# Shaping a minibinder against a GNAT family N-acetyltransferase

The target is a GNAT family N-acetyltransferase: MDTLNFDLLAPIKLPLAKKIYKSHYPAAKPKSDERIITAQVGSQLCALVRFRSIENCRLMTGMLVIPDYRLQGVGHKLMQHLVQQELAEQDFCFALAHLETFYCQHGFQTIDKDALPNALKQLFLRYIQGGKSLVAMQYVDPN

The starting minibinder: MMTREERDRRRNELLEEVFDDPEDIRIFIEHLKELIRAMRGRKSREEIERRAKLILDLVRELGLDEDKVEEAFRLEKANQ

Modelled complex:
Amino acid sequence: MDTLNFDLLAPIKLPLAKKIYKSHYPAAKPKSDERIITAQVGSQLCALVRFRSIENCRLMTGMLVIPDYRLQGVGHKLMQHLVQQELAEQDFCFALAHLETFYCQHGFQTIDKDALPNALKQLFLRYIQGGKSLVAMQYVDPN
Amino acid sequence: MMTREERDRRRNELLEEVFDDPEDIRIFIEHLKELIRAMRGRKSREEIERRAKLILDLVRELGLDEDKVEEAFRLEKANQ
């Protein structure tokens, strides 16, 4: 695979992200106030992830590898980029239970829901009440 | 001889035919205004080209109606 590049999605381009999510992950609807990181080869989009600010924390959400690029390490390379350039200890994710190990490989640590900041805990509880099988995780800076 | 109000209304009508979400229209209009201000100010050629490229990339990548986008830009330019 040619060199994967990463960008912060310019706000005007949000409709491109909406189109991609509508096609491949319709439950995940990006918003204009979210910070969206894209991974691409040249101009060809391969993956996206979003950061939603909630009070003094961020929720990393909507991780999506476009089907044509799955099973080629794109998700791992995107996470490596985020570890180097984006993630901090104020960053959390609510991982699908089967993806817990994937995020652990990239600096996230499973935490008890009661250790979540209150705003994130309330959101997590709503998602679980909705029937989602999720694990709460926090990024731990290796330094 | 359109008034500012008539130009704004027509600009919005054109963009409502291009975008589904009002928030996308608002963001697009803000970018048009920023580009026009950069063109009329003393911003570098590089900065003007960067802002214009974002619009052109979006038109190409989403297949937007170029005539409607161009007319919306022309109407907004007349407001300034």

Every structure and binding outcome here is computed from a model of the complex, and none is measured.

## Helix 2 and its neighbors

With D24S, the binder's predicted affinity for the target rises. Asp24, in binder helix 2, rests against the target's Pro15 and forms a salt bridge with its Lys18. Serine keeps the proline contact, while the binder's Glu23 takes over the bridge and also reaches the target's Leu14 and Ser32 backbone. A small, neutral neighbor may let Glu23 settle in, apparently outweighing the lost contacts of binder Leu54 and Asp57 with target Ile12 and Lys13. This variant becomes the parent sequence, the one on which new swaps are made.

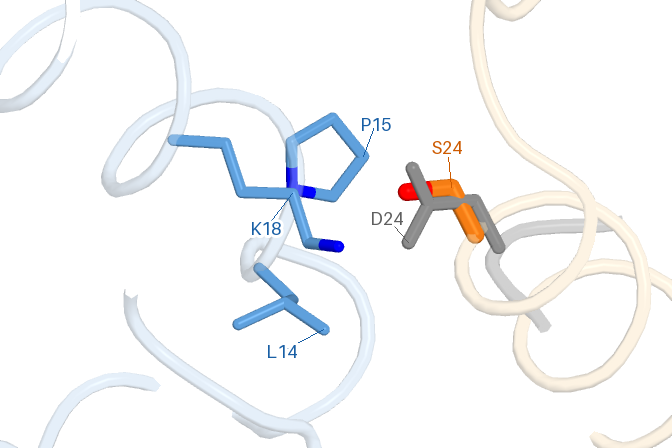
D24S beside target Leu14, Pro15 and Lys18, with the old side chain in gray, the new one in orange and target residues in blue. Each close-up shows one of several predicted models, with close polar atoms joined by dashes; the text counts only contacts that most of the models share.

The I27F variant is predicted to bind far worse. The binder's Ile27 lies against the target's nonpolar Ile12 and Leu14, and with phenylalanine there the complex cannot be modelled reliably. Both side chains are hydrophobic, so the bulk or shape of the ring is the likelier problem. The parent sequence is kept.

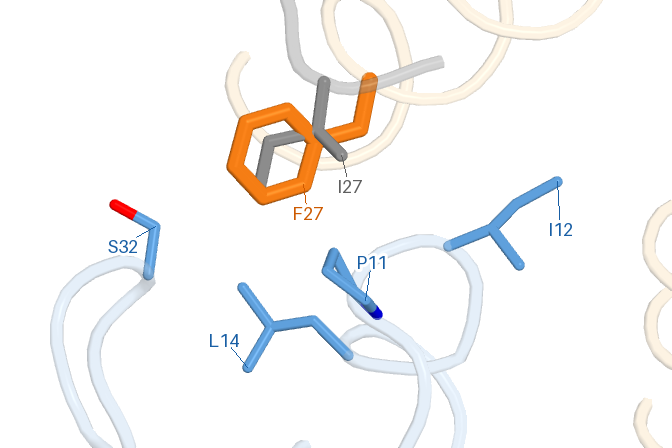
I27F with target Pro11, Ile12, Leu14 and Ser32.

If the binder is given F19I, D21F, E23L and S24R, it is expected to bind far worse. In the parent sequence, Phe19 and Ser24 touch the target's Pro15, while Asp21 and Glu23 pair with its Lys18. The variant has no dependable placement and is dropped. Removing both acids and adding a positive charge near that lysine plausibly hurts, though this step cannot separate the swaps.

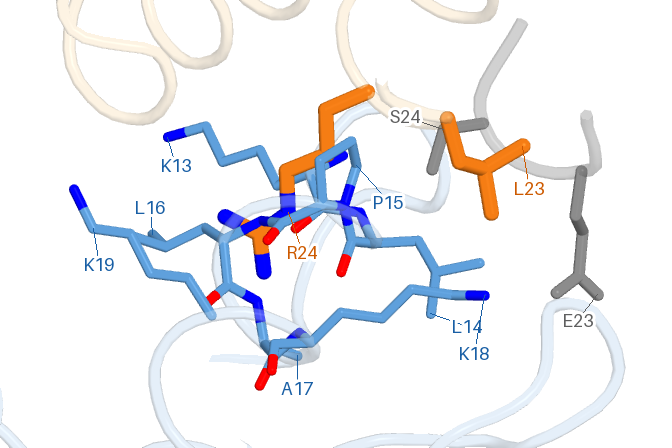
E23L and S24R laid onto the earlier design's pose, along the target stretch from Lys13 to Lys19.

The short version for I27A: much weaker predicted binding. Where the binder's isoleucine reaches the target's Ile12 and Leu14, alanine only grazes Pro11. In this setting, a methyl group seems too short to cover the nonpolar patch, and the swap is set aside.

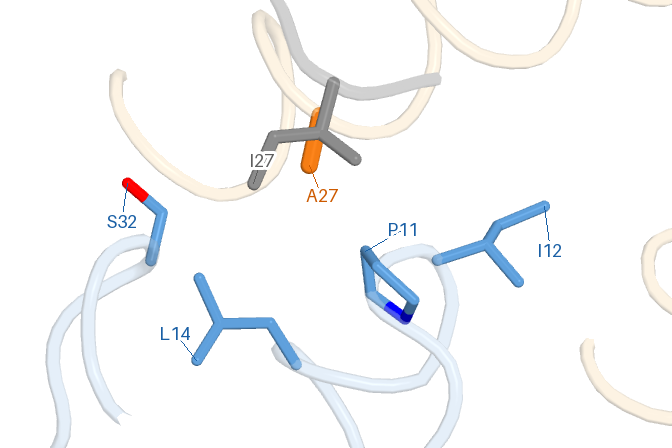
I27A near target Pro11, Ile12, Leu14 and Ser32.

With S24Y, L54V, L58Y and E61N, the computed affinity falls sharply. Besides Ser24, this step alters binder helix 3, where Leu54 skims the target's Ala10 and Ile12, Leu58 sits against Ile12 and Lys13, and Glu61 forms a salt bridge with Lys13. No trustworthy complex emerges, and the parent sequence stands. Crowding by the tyrosines and loss of the charge pair are both possible causes.

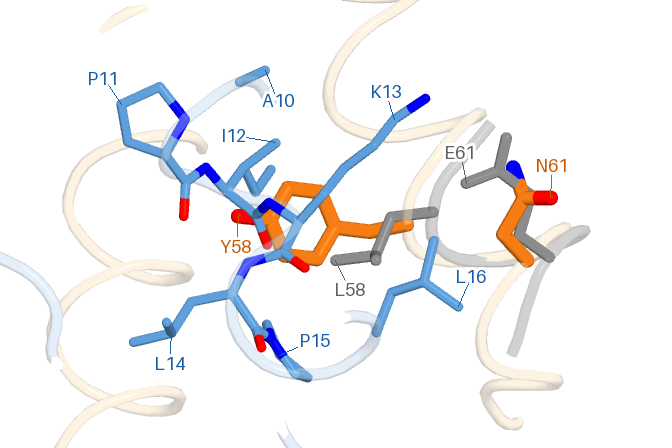
E61N and L58Y superimposed on the earlier design's pose, with target residues Ala10 through Leu16.

The variant carrying I27A, L32R, L56V and G63D is predicted to bind better. Ala27 gives up isoleucine's hold on the target's Ile12 and Leu14, just brushing Pro11 and Ile12, while the binder's Leu58 gains contact with target Pro15. Binder positions 32 in helix 2, 56 in helix 3 and 63 in a loop make no lasting target contact before or after.

Since I27A alone does so poorly, one or more of its companions evidently compensates, perhaps by adjusting how the helices sit. The contacts do not show how. All four swaps enter the parent sequence.

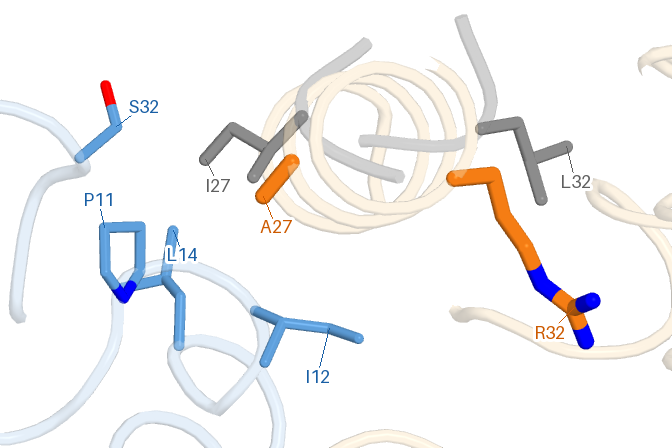
I27A and L32R, shown with target Pro11, Ile12, Leu14 and Ser32.

Given E23W, S24Q and H31I, the binder is expected to hold the target far less well. Its Glu23 normally pairs with the target's Lys18 and hydrogen bonds to Ser32, while its Ser24 and His31 meet Pro15 and Ile12. Tryptophan offers neither the charge nor the oxygen atoms of glutamate, which may be part of why no clear binding position is found. None of these swaps is kept.

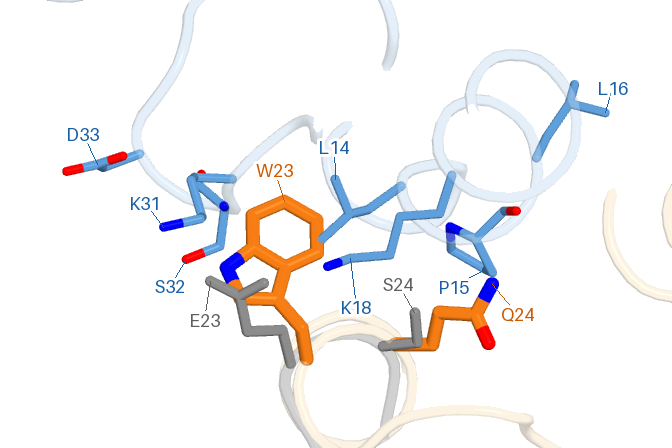
E23W and S24Q placed on the earlier design's pose, near target residues including Pro15, Lys18 and Ser32.

## Around the target's Pro15, Ile12 and Lys13

For F19D, the prediction in brief is far worse binding. Phe19, in the binder loop before helix 2, leans on the target's Pro15, and with aspartate the binder's placement becomes uncertain. Aromatic rings pair well with proline rings, whereas a short, charged side chain prefers water. Because the swap comes alone, it suggests that this position needs nonpolar surface, and Phe19 stays.

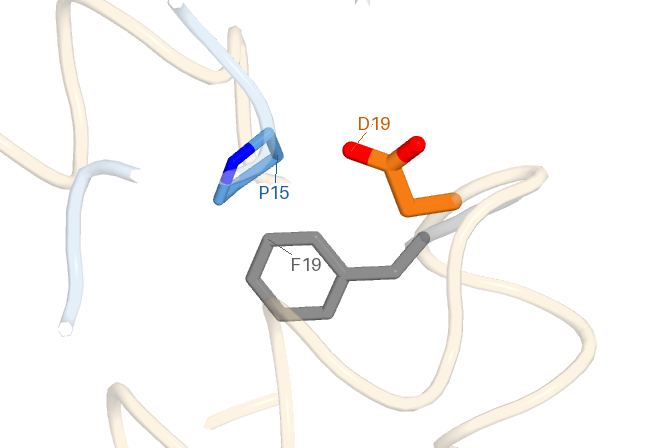
F19D laid onto the earlier design's pose, beside target Pro15.

With A27I, H31Y and I55F, the modelled affinity drops steeply. Ile27 regains the target's Ile12 and Leu14, Tyr31 touches Ile12 as histidine does, and Phe55 loses the faint Ile12 contact of its predecessor. Elsewhere, the binder's Asp20 gains a salt bridge to target Lys22, but its Phe28 leaves Ile12 and its Leu58 leaves Pro15.

The larger side chains may disturb their neighbors, so new contacts need not add up to a better interface. The parent sequence is unchanged.

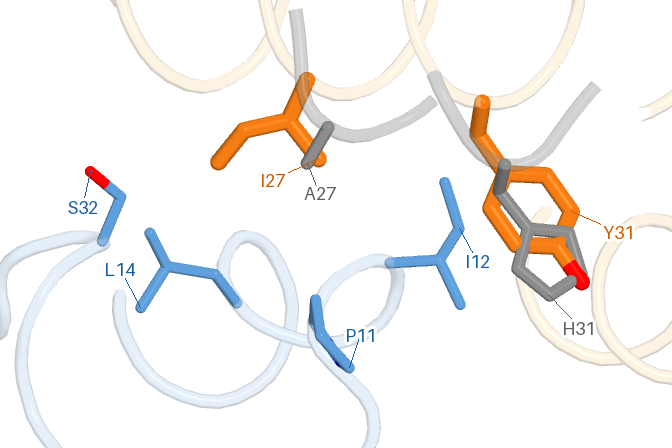
A27I and H31Y with target Pro11, Ile12, Leu14 and Ser32.

The variant with E17Q, R32Q, D57E and E61L is computed to bind far worse. Binder residues Glu17 and Arg32 have no stable contact with the target, Asp57 hardly reaches its Lys13, and Glu61 forms a salt bridge with that lysine. Leucine cannot keep the bridge, which makes E61L a reasonable suspect, but there is no reliable structure to check this against. The variant is discarded.

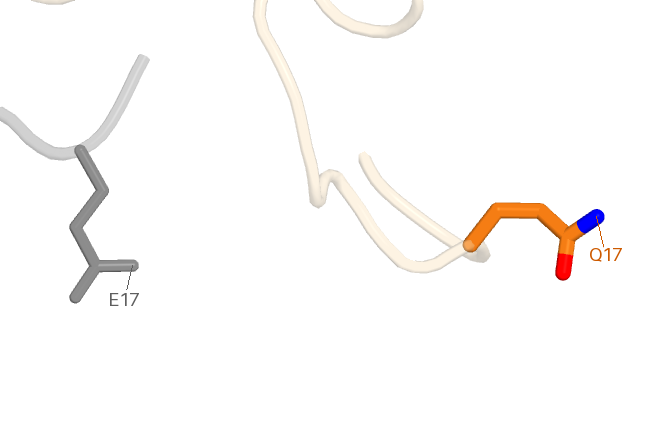
E17Q overlaid on the earlier design's pose, with no target residue close enough to be drawn.

If the binder receives F19I, E23V and F28M, its predicted binding is much weaker. The swaps remove the aromatic rings that meet the target's Pro15 and Ile12, along with the acid that engages its Lys18 and Ser32. The modelled complex is too uncertain to read, but nonpolar character alone seems a poor substitute for those shapes and polar bonds. The parent sequence carries on.

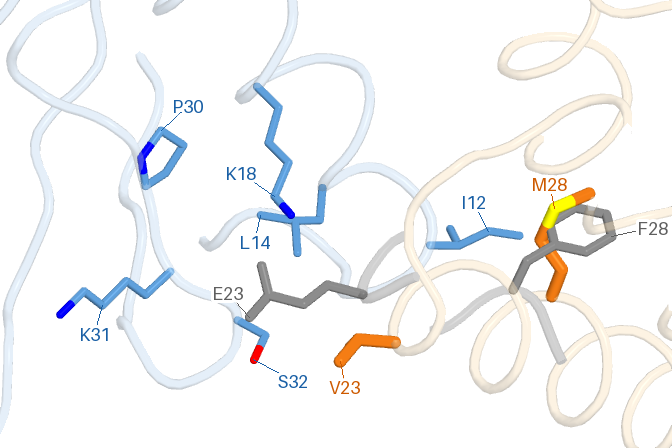
E23V and F28M among target residues including Ile12, Leu14, Lys18 and Ser32.

The short version for E17Q, S24F, D57E and K77R: far poorer binding is expected. Binder positions 17 and 77, in helices 1 and 4, do not engage the target in the parent sequence, and Asp57 only grazes target Lys13. A phenyl ring in place of Ser24 might crowd the target's Pro15, although this step does not isolate it. The variant finds no convincing fit and is left behind.

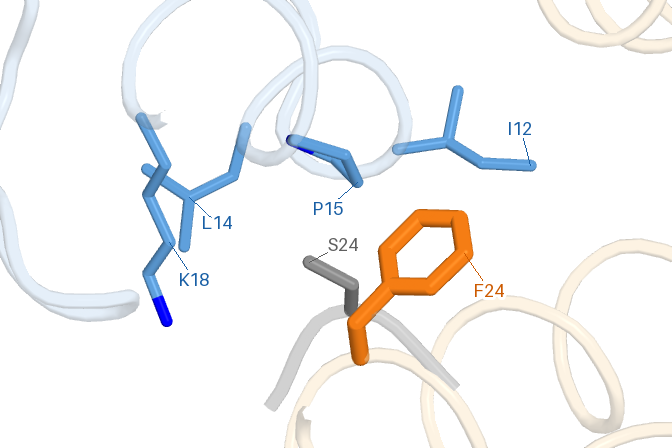
S24F with target Ile12, Leu14, Pro15 and Lys18.

With S24F, H31Y and I55L, predicted affinity falls a long way. In the parent sequence, which is retained, Ser24 meets the target's Pro15, His31 rests on its Ile12, and Ile55 touches Ile12 lightly. The new contacts cannot be assigned with confidence. Arginine, tyrosine, glutamine and phenylalanine at position 24 all appear in poor variants, which suggests limited room, though each comes with other swaps.

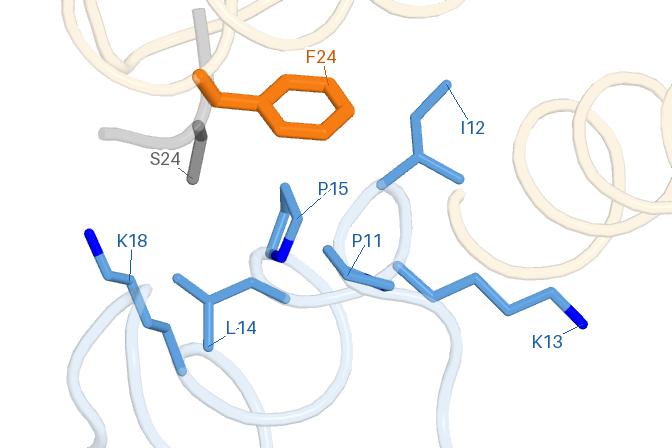
S24F beside target Pro11 through Pro15, and Lys18.

The E23M, F28L and E61K variant is modelled as a far weaker binder. Methionine cannot reproduce Glu23's polar bonds to the target's Lys18 and Ser32, and leucine replaces the ring lying against its Ile12. Lysine at binder position 61 also puts a like charge opposite target Lys13. Any of these could explain why the binder has no well-defined position, and all are dropped.

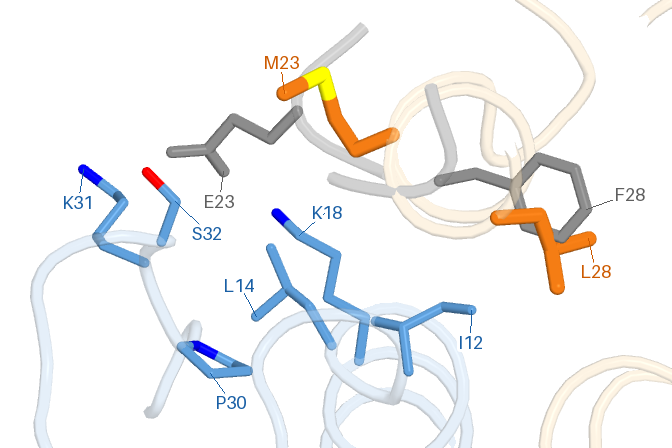
E23M and F28L set onto the earlier design's pose, near target residues including Ile12, Lys18 and Ser32.

If the binder is given E23Q, F28L and L62A, it is expected to bind much less tightly. Glutamine keeps Glu23's size but lacks the charge that attracts target Lys18, and Phe28's ring again disappears from beside target Ile12. Alanine trims Leu62, which spans the target's Pro15, Leu16 and Lys19. With no credible arrangement to inspect, the cost cannot be divided among them, and the parent sequence remains.

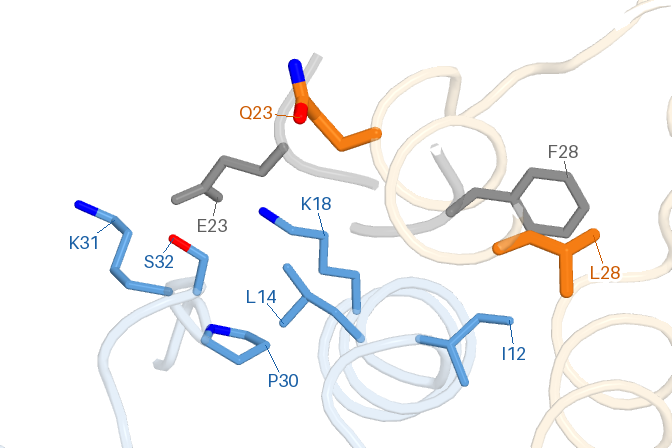
E23Q and F28L laid onto the earlier design's pose, with target residues including Ile12, Lys18 and Ser32.

## Along helix 3

For L62I, the prediction is worse binding. Isoleucine touches the same target residues as leucine: Pro15, Leu16 and Lys19. Nearby, the binder's Leu54 gains target Ile12 and its Glu61 gains Leu16, while its Leu58 loses Pro15. These trades do not clearly explain the result, but isoleucine branches closer to the backbone and may sit less comfortably in the helix. Leu62 is kept.

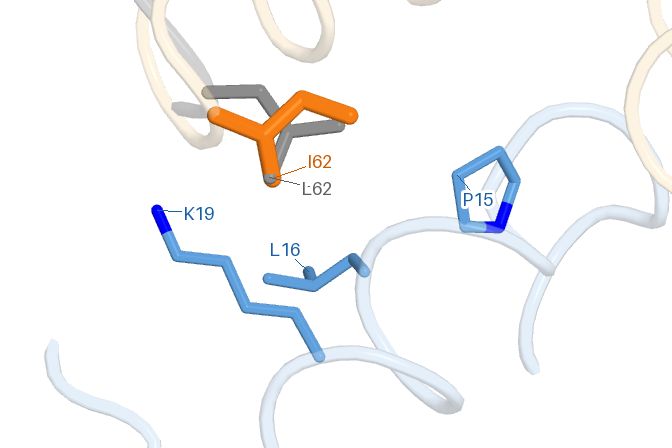
L62I against target Pro15, Leu16 and Lys19.

With V18L, D57E and E70R, the predicted affinity rises. Asp57 hardly reaches the target's Lys13, whereas the longer Glu57 forms a salt bridge with it, and the binder's Glu61 now nestles against Lys13 and Leu16. Binder positions 18 and 70, in helices 1 and 4, have no persistent target contact either way.

The added reach is a plausible contributor, but D57E is never tried alone and also appears in two much poorer variants. The gain belongs to the combination, and all three swaps are carried forward.

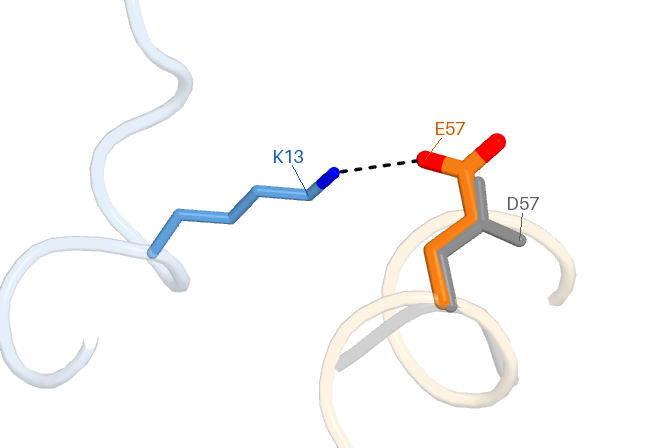
D57E beside target Lys13.

## The whole interface

The best design overall carries V18L, D24S, I27A, L32R, L56V, D57E, G63D and E70R. It is predicted to bind far better than the starting design, and its interface is modelled with confidence.

Its sequence: MMTREERDRRRNELLEELFDDPESIRAFIEHRKELIRAMRGRKSREEIERRAKLIVELVRELDLDEDKVREAFRLEKANQ

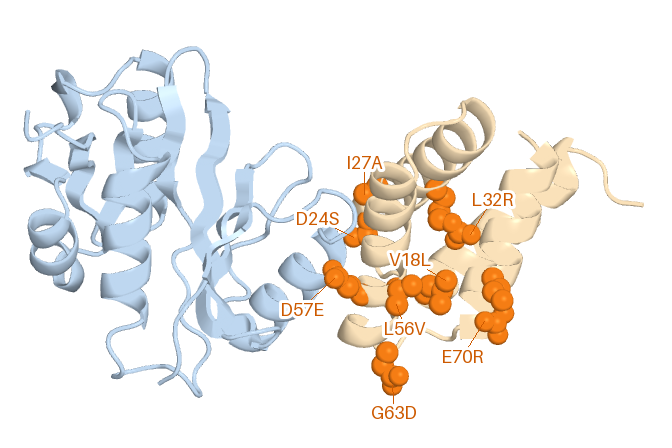
The whole final complex, with the target in pale blue, the binder in pale orange and the side chains that differ from the start as orange spheres.

The predictions favor a binder that closely covers the target's nonpolar Ile12, Pro15 and Leu16. That means an aromatic ring at binder position 19 against Pro15, the rings of Phe28 and His31 against Ile12, and leucines at 58 and 62 across the patch, with Leu54 reaching target Ala10.

Around this center, they favor acids facing the target's lysines: Asp21 and Glu23 for Lys18, and Glu57 and Glu61 for Lys13. Glu23 also hydrogen bonds to target Ser32, and seems best served by a small, neutral neighbor at position 24. Position 27 depends on context, since alanine is favored only together with swaps that lie off the interface.

The single swaps argue against aspartate at 19, phenylalanine at 27 and isoleucine at 62. The combined swaps suggest, less directly, avoiding bulk at 24, loss of the ring at 28, and loss or reversal of the negative charges at 23 and 61.